# Side-Chain Swaps in a Minibinder Against a DUF4411 Family Protein

The target is a bacterial DUF4411 family protein.

Target sequence: MIYLLDANIFIQAHRVYYPFDVFPVFWDWLKGEFQKGSIKSIDLVYKEIMRQEDKLSVWCRDLDGESWLSVQDEQTQKTYADIVNWIAGQDFKQTAKDKFLNDADPWLISKAKVTQFTVVTQETSDPKSKKKIFIPDVCNVFSVPYINTIQLTRKLGARF

Starting design: MKYSESARVLYRKALRMVRKGKFTKEIRKELIKEAERIIKASAGNIEMSKQYGRIILKIQRLAQ

This is the structural model for those sequences.
């Protein structure tokens, strides 16, 4: 099984859960998992992270190019169109739709569908929300499996 | 921001039909399917896919 990390996994780990100065062992472990190929993300997540010059962007820049999957393939584009069409037909607020489509998230879900990889996200399902579109709710519609960071660490046998 | 001329043309076509009172559910579906086909055909052009994704949202919310 290969796991695809959303952008927020990196950002929240860096800013909240596992600051580099307090938990360097988490980042060493995560880099090791990227090197093994058990964890990946997508090129658009990389681009989002590179918008800031900080310890996270430096750390991500050191990962091998194979860590960042391209979303330019035909199958990912076809799945993205299906996700956009589904979102357009739903009763979400327009601002929620615009925000979701502006992020890397629909592309991440599309790549996960095509590859049959599992999405890693800290978001929780809230299918009644009209103000925000959550990754788990879109994953459920498209039959894409997802887990959170704690589940990821347990599945990969992490010990800190 | 760079919209392709095709993306703008498709949305303006929808707007013209709304102004003429000819924008039906069937026309909305047809225009959205056209945008969807372009996204599916746009391998290697992520920006084009994003532009047409936004056009789908715009066309979907147009009044009949």
């Amino acid at each position: 099984m290969i796991y695809l990390l959303d952008a927020n996994i990196f950002i929240q780990a860096h800013r909240v859960y596992y600051p580099f100065d307090v938990f360097p062992v988490f980042w060493d472990w995560l880099k090791g998992e990227f090197q093994k190929g058990s964890i990946k993300s997508i090129d658009l997540v990389y681009k989002e992270i590179m918008r800031q010059e900080d310890k996270l962007s430096v750390w991500c820049r050191d990962l091998d190019g194979e860590s960042w999957l391209s979303v330019q393939d035909e199958q990912t584009q076809k799945t993205y169109a299906d996700i956009v069409n589904w979102i357009a037909g739903q009763d979400f607020k327009q601002t929620a739709k615009d925000k979701f489509l502006n992020d890397a998230d629909p592309w991440l879900i599309s790549k996960a569908k095509v590859t049959q990889f599992t999405v890693v996200t800290q978001e929780t399902s809230d299918p009644k929300s009209k103000k925000k579109i959550f990754i788990p709710d879109v994953c459920n519609v498209f039959s894409v499996p997802y887990i959170n960071t704690i589940q990821l660490t347990r599945k990969l046998g992490a010990r800190f | 921001m760079k919209y392709s001329e095709s993306a703008r043309v498709l949305y303006r076509k929808a707007l013209r039909m709304v102004r003429k009172g000819k924008f039906t559910k069937e026309i909305r579906k047809e225009l959205i399917k056209e945008a969807e086909r372009i996204i599916k055909a746009s391998a290697g052009n992520i920006e084009m896919s994003k532009q047409y994704g936004r056009i789908i949202l715009k066309i979907q919310r147009l009044a009949q």

Nobody has measured binding here: every structure and every effect described below comes from a structure prediction model.

## Serine 42 to threonine

The first swap, made in the starting design, changes serine 42 to threonine near the end of the binder's helix 2. The mutant ranks worse, so the starting design remains the working design. Ser42 only grazes the target's Gln77, and the model finds no reliable placement for the mutant. With so little contact at the outset, the interface doesn't explain the drop.

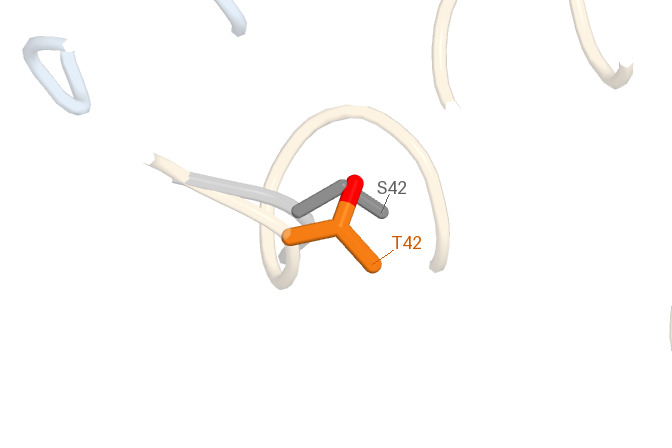
Serine 42 to threonine, with the old side chain in gray and the new one in orange; no target residue (blue) is close enough to be drawn. Only one of the repeated predictions is pictured each time, with dashes for its possible hydrogen bonds; the text counts only contacts that most of the models share.

## Isoleucine 32 to alanine, with alanine 43 to threonine

This mutant carries two swaps: isoleucine 32 to alanine in helix 2, and alanine 43 to threonine in the loop that follows. The pair is disfavored by the calculation and is not kept. In the working design, Ile32 lightly touches the target's Asn85, while Ala43 sits against the target's Glu74. The mutant's placement is too uncertain to show new contacts. Threonine may be too bulky for the spot beside Glu74, but the two swaps cannot be separated.

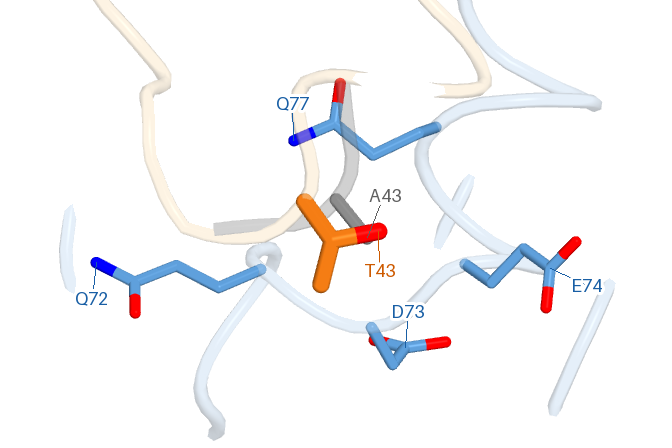
Alanine 43 to threonine, near the target's Gln72, Asp73, Glu74 and Gln77.

## Isoleucine 39 to methionine, with leucine 57 to arginine

Here isoleucine 39 in helix 2 becomes methionine, and leucine 57 in helix 3 becomes arginine. The mutant is far inferior by the score, and the working design stands. Ile39 rests on the target's Ala81; Leu57 covers the target's Ala88, Lys97 and Leu101. No trustworthy pose emerges for the mutant. Arginine would bring a positive charge close to Lys97, which is a likely problem, though the methionine may contribute too.

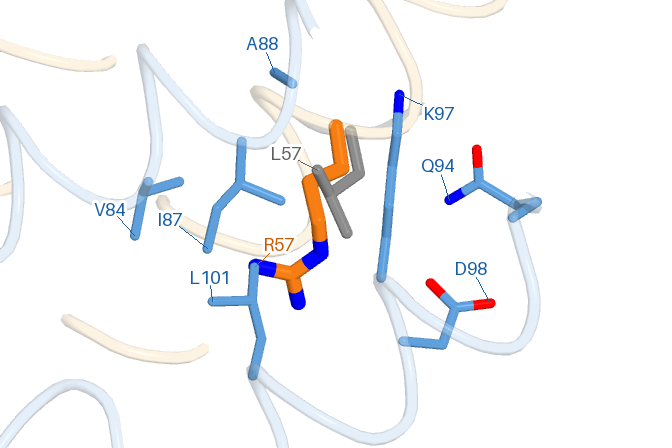
Leucine 57 to arginine, laid onto the earlier design's pose, near the target's Ala88, Lys97 and Leu101.

## Alanine 43 to phenylalanine, with lysine 50 to leucine

The loop's alanine 43 becomes phenylalanine, while lysine 50 in helix 3 becomes leucine. Together they are predicted to be harmful, and neither is carried forward. Ala43 lies against the target's Glu74, and Lys50 makes light contact with the target's Leu44, Tyr80 and Trp107. The model cannot settle on a pose for the mutant. Phenylalanine is much larger than alanine and may crowd the loop, but this pairing does not isolate its effect.

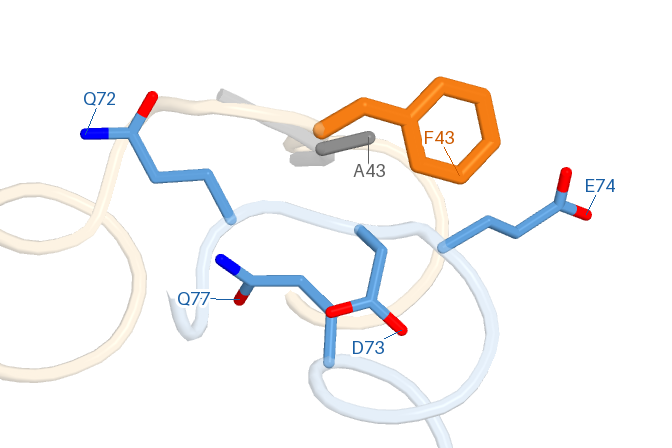
Alanine 43 to phenylalanine, near the target's Gln72, Asp73, Glu74 and Gln77.

## Lysine 40 to phenylalanine, with isoleucine 46 to threonine

Lysine 40 in helix 2 becomes phenylalanine, and isoleucine 46, at the start of helix 3, becomes threonine. This mutant ranks worse, leaving the working design unchanged. Lys40 touches the target's Lys78 and Ala81 and forms a salt bridge with its Asp82. Ile46 reaches the target's Leu44, Val71, Gln72 and Trp107. The mutant's contacts are unresolved. One plausible cost is threonine's more polar side chain in Ile46's largely nonpolar surroundings.

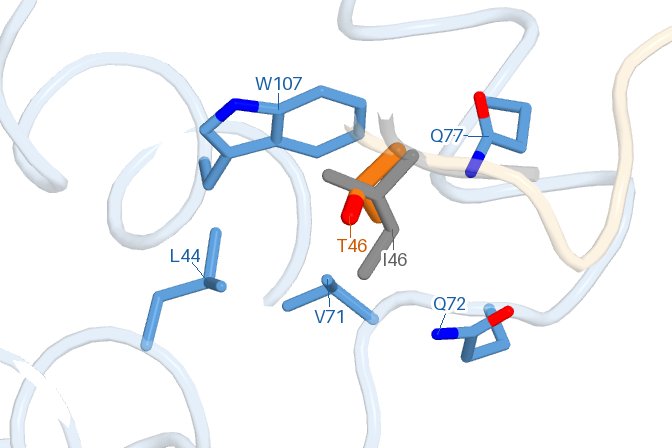
Isoleucine 46 to threonine, near the target's Leu44, Val71, Gln72 and Trp107.

## Isoleucine 56 to tryptophan

A single swap in helix 3 turns isoleucine 56 into tryptophan. It is strongly disfavored by the calculation: the mutant ranks far worse and is set aside. Ile56 nestles against the target's Val84. The model gives no dependable pose with tryptophan, whose much greater bulk may simply not fit there.

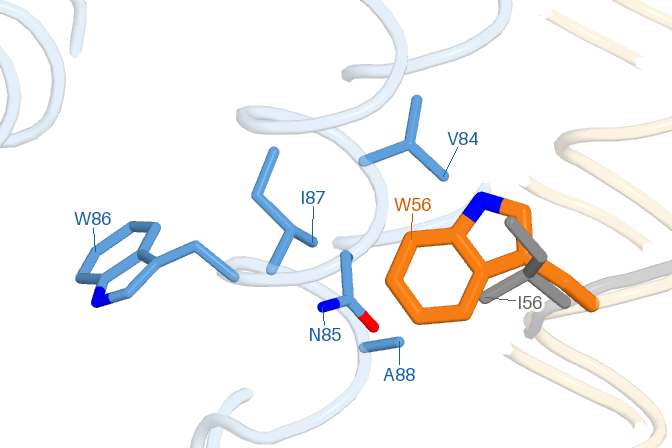
Isoleucine 56 to tryptophan, laid onto the earlier design's pose, near the target's Val84, Ile87 and Ala88.

## Glutamate 36 to methionine

In helix 2, glutamate 36 becomes methionine. The mutant ranks far better and becomes the working design. Glu36 holds its negative charge close to the target's Asp82, also negative; Met36 instead rests on the target's Ala81 and Asn85. Relief from that repulsion probably helps. Elsewhere, Gln60 gains contact with the target's Gly89, while Lys40 loses both Ala81 and its salt bridge with Asp82.

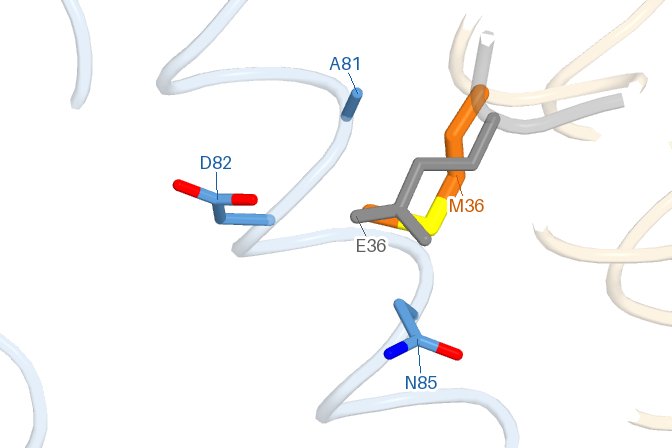
Glutamate 36 to methionine, beside the target's Ala81, Asp82 and Asn85.

## Glutamine 60 to leucine

The next swap, in helix 3, takes glutamine 60 to leucine. It is predicted to be very harmful, so Met36 is kept and Leu60 is not. Gln60 lies against the target's Ala88 and Gly89. These are small neighbors that leucine might be expected to tolerate, yet the mutant has no reliable pose. The contacts do not explain the result.

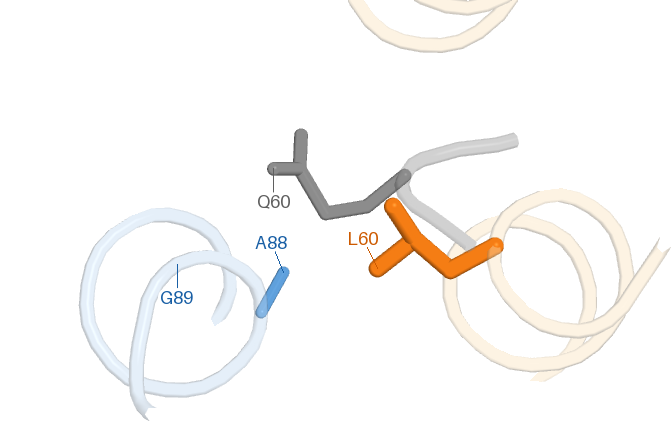
Glutamine 60 to leucine, near the target's Ala88 and Gly89.

## Lysine 50 to alanine

Lysine 50 in helix 3 is cut back to alanine. By the score this mutant is far inferior, and the working design keeps its lysine. Lys50 lightly touches the target's Tyr80 and Trp107; Ala50 retains only the touch on Tyr80, probably because it is too short to reach further. Lys40 regains Ala81 and its salt bridge with Asp82, but Gln60 loses Gly89 and Arg61 loses a hydrogen bond to the target's Gln94.

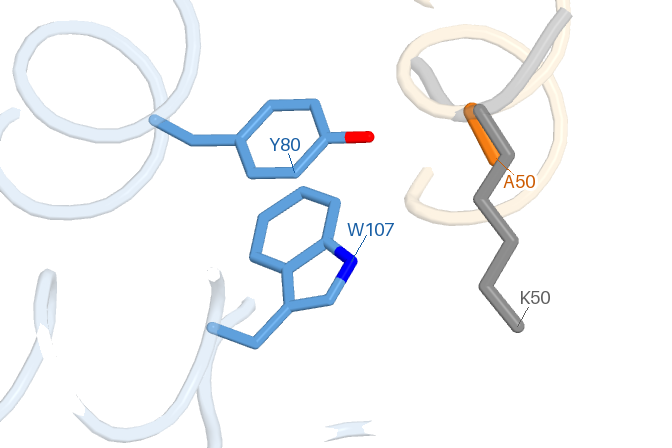
Lysine 50 to alanine, near the target's Tyr80 and Trp107.

## Serine 42 to leucine

Position 42 in helix 2 returns, this time with serine changed to leucine. The mutant ranks worse, and Ser42 stays. Both side chains make the same faint contact with the target's Gln77, so the interface gives no clear reason for the loss.

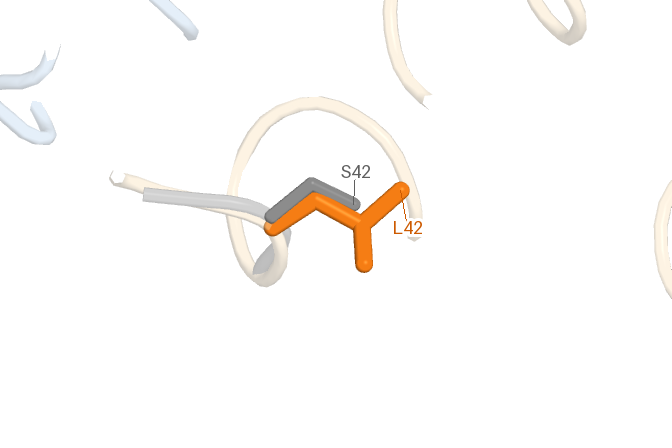
Serine 42 to leucine; no target residue is close enough to be drawn.

## Glycine 44 to lysine

In the loop between helices 2 and 3, glycine 44 becomes lysine. This swap is favored by the calculation, and the mutant becomes the new working design. Oddly, the visible contact weakens: Gly44 shares a backbone-to-backbone hydrogen bond with the target's Gln72, whereas Lys44 only brushes that residue. The contacts therefore do not account for the gain.

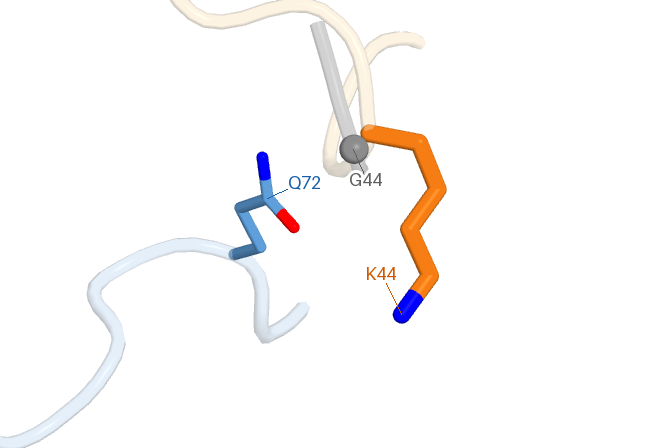
Glycine 44 to lysine, beside the target's Gln72.

## Arginine 37 to lysine

Arginine 37 in helix 2 becomes lysine. The swap is predicted to be harmless, ranking about level with the working design, which is left as it is. Neither side chain keeps a steady contact with the target, and both carry a positive charge, so a neutral result is unsurprising.

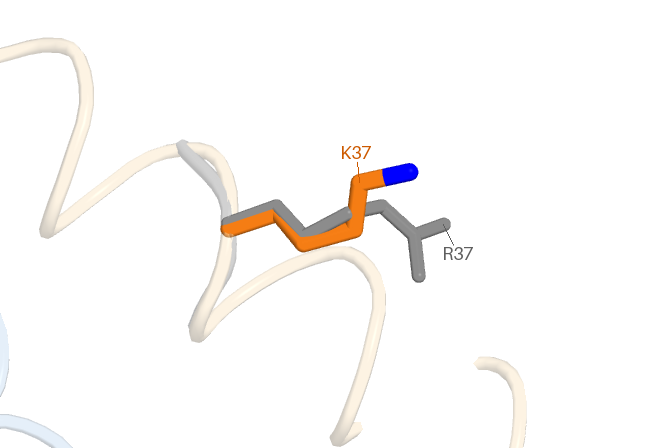
Arginine 37 to lysine; no target residue is close enough to be drawn.

## Glycine 53 to serine, with leucine 57 to lysine

Two helix 3 swaps come together: glycine 53 to serine and leucine 57 to lysine. The mutant ranks far worse and is dropped. Gly53 grazes the target's Tyr80, Val84 and Leu101, while Leu57 covers its Ala88, Lys97 and Leu101. The mutant's pose is unreliable. As with arginine earlier, lysine would place a positive charge near Lys97, a likely penalty, although serine's share is unknown.

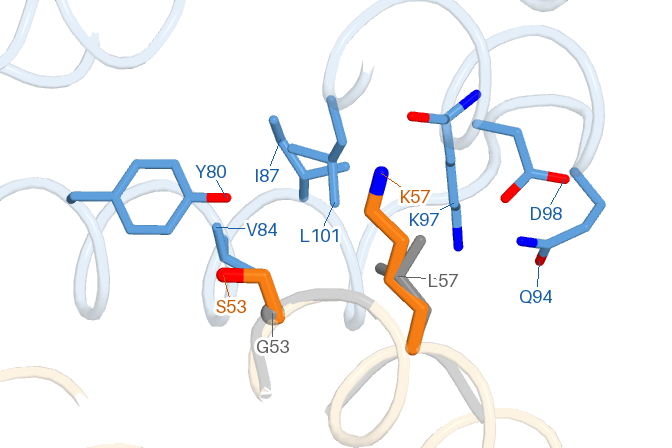
Glycine 53 to serine and leucine 57 to lysine, laid onto the earlier design's pose, near the target's Tyr80, Val84, Lys97 and Leu101.

## Lysine 40 to valine, with arginine 54 to histidine

Lysine 40 in helix 2 becomes valine, and arginine 54 in helix 3 becomes histidine. The pair is superior by the score, and both swaps enter the working design. Val40 keeps its predecessor's contacts with the target's Glu74 and Lys78, perhaps more comfortably without a positive charge facing Lys78. His54 still touches Asp98 and Leu101 and hydrogen-bonds to Asn102, but gives up Arg54's salt bridge with Asp98 and hydrogen bond to that residue's backbone.

Nearby, Ala43 gains the target's Gln77, Lys50 gains Trp107, and Lys44's backbone now hydrogen-bonds to Gln72. Which swap earns the improvement remains open.

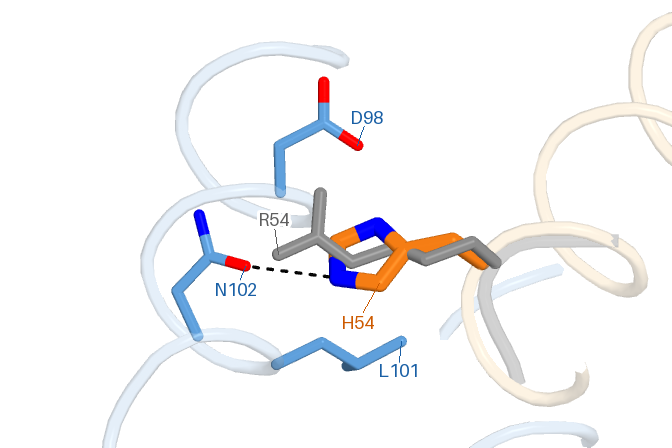
Arginine 54 to histidine, near the target's Asp98, Leu101 and Asn102.

## Isoleucine 46 to serine

At the start of helix 3, isoleucine 46 becomes serine. The mutant ranks worse, and Ile46 is retained. Of the four target residues Ile46 touches, Leu44, Val71, Gln72 and Trp107, Ser46 holds only Trp107. Its small, polar side chain probably fills this nonpolar patch poorly. Lys50 also loses Trp107 and Gln60 loses Gly89, while Ala43's backbone gains a hydrogen bond to the target's Gln77.

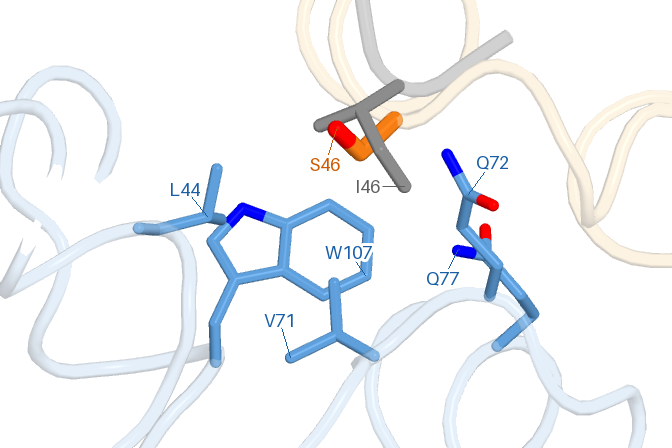
Isoleucine 46 to serine, near the target's Leu44, Val71, Gln72 and Trp107.

## Isoleucine 46 to glutamate, with glycine 53 to serine

Isoleucine 46 now becomes glutamate, alongside glycine 53 to serine. The mutant is strongly disfavored by the calculation and goes no further. Glu46 keeps Leu44 and Val71 and hydrogen-bonds to Gln72, but loses Trp107 and lies near the target's Asp43, where two negative charges likely repel. Ser53 actually gains a hydrogen bond to Tyr80 and contact with Val84. Still, the combination hides each swap's own effect.

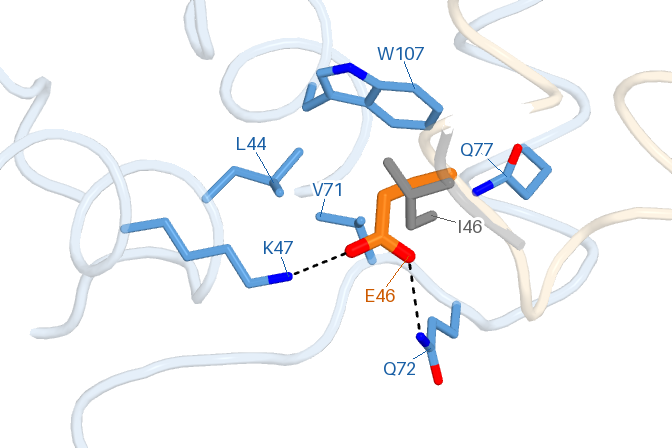
Isoleucine 46 to glutamate, near the target's Leu44, Val71, Gln72 and Trp107.

## Isoleucine 46 to histidine

The same position is tried with histidine. This swap is predicted to be harmful, so isoleucine stays in the working design. His46 keeps the target's Leu44 and Trp107 but loses Val71 and Gln72, and Lys50 again loses Trp107. Histidine's greater polarity may suit this mostly nonpolar patch less well.

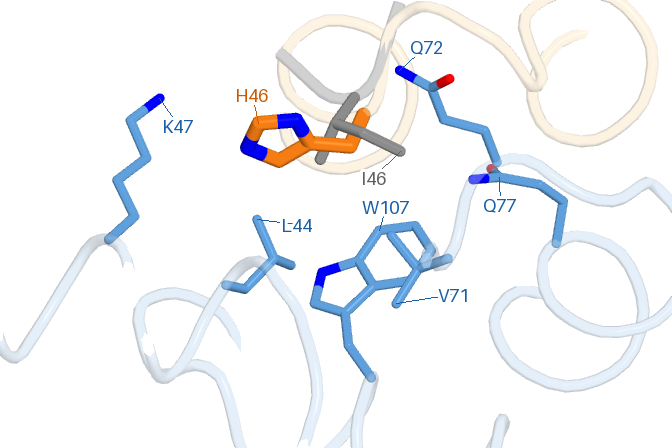
Isoleucine 46 to histidine, near the target's Leu44, Val71, Gln72 and Trp107.

## Serine 49 to asparagine, with lysine 50 to tyrosine

Two neighbors in helix 3 change: serine 49 to asparagine and lysine 50 to tyrosine. The mutant ranks about the same, and the working design is not replaced. Asn49 preserves the hydrogen bond to the target's Gln77 but loses Trp107. Tyr50 keeps Trp107 and adds Asn102. The aromatic tyrosine may offset what position 49 gives up.

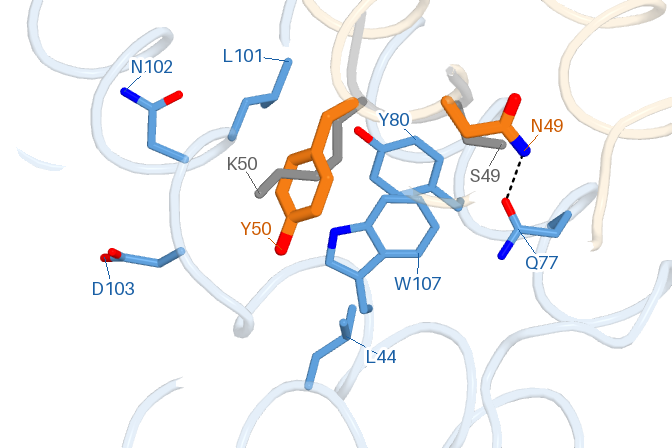
Serine 49 to asparagine and lysine 50 to tyrosine, near the target's Gln77, Asn102 and Trp107.

## Methionine 36 to tryptophan, with lysine 44 to leucine

Methionine 36 in helix 2 becomes tryptophan, and lysine 44 in the loop becomes leucine. This mutant ranks far worse, so Met36 and Lys44 both remain. Trp36 touches the target's Lys78 and Ala81 and hydrogen-bonds to Asp82, but loses Asn85. Leu44 loses the backbone hydrogen bond to Gln72 and has no steady contact. Ile39 and Ala43 also lose Gln77, and Val40 loses Glu74. Tryptophan's bulk may disturb its surroundings, but the swaps were not tested apart.

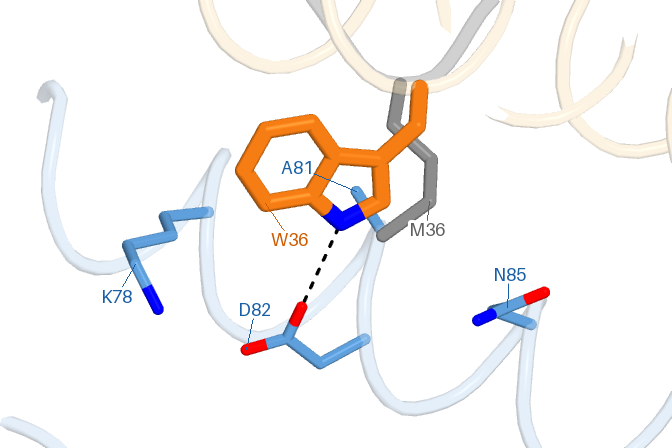
Methionine 36 to tryptophan, near the target's Lys78, Ala81, Asp82 and Asn85.

## The best design

The best design overall is the working design that carries Met36, Val40, Lys44 and His54. It ranks far better than the starting design, and its modelled interface is a confident one.

Best design: MKYSESARVLYRKALRMVRKGKFTKEIRKELIKEAMRIIVASAKNIEMSKQYGHIILKIQRLAQ

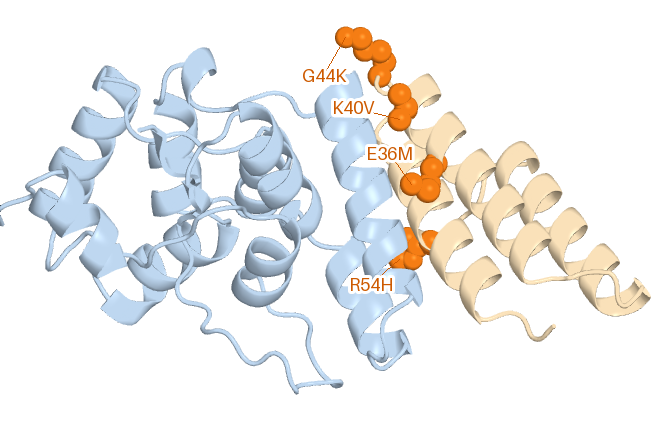
The whole complex, with the target in pale blue, the binder in pale orange, and the side chains that differ from the starting design as orange spheres.

## What this target wants from a binder

The predictions favor a binder whose helices 2 and 3 lay mostly nonpolar side chains on the target, with a few polar contacts around them. Position 46 is the clearest case: isoleucine spans Leu44, Val71, Gln72 and Trp107, and serine and histidine each rank worse alone. Threonine and glutamate also fail there, though in company with other swaps. Position 56 favors isoleucine over bulky tryptophan beside Val84. Position 57 appears to want leucine; arginine and lysine, both positive near Lys97, appear only in losing pairs.

On helix 2, position 36 favors uncharged methionine over glutamate, which faces Asp82. Tryptophan there looks unpromising, but was tried only alongside Leu44. Valine 40 and histidine 54 are favored as a pair, with no verdict on either alone.

In the loop, lysine is favored over glycine at 44, for reasons the contacts leave unclear, and small alanine seems to suit 43. On helix 3, position 50 needs more reach than alanine offers; lysine provides it, and tyrosine is tolerated alongside Asn49. Glutamine at 60 is strongly preferred to leucine, a reminder that a greasier side chain is not always an improvement.

The main things to avoid, then, are negative charge near Asp82 or Asp43, probably positive charge near Lys97, polar replacements at 46, and excess bulk at 56.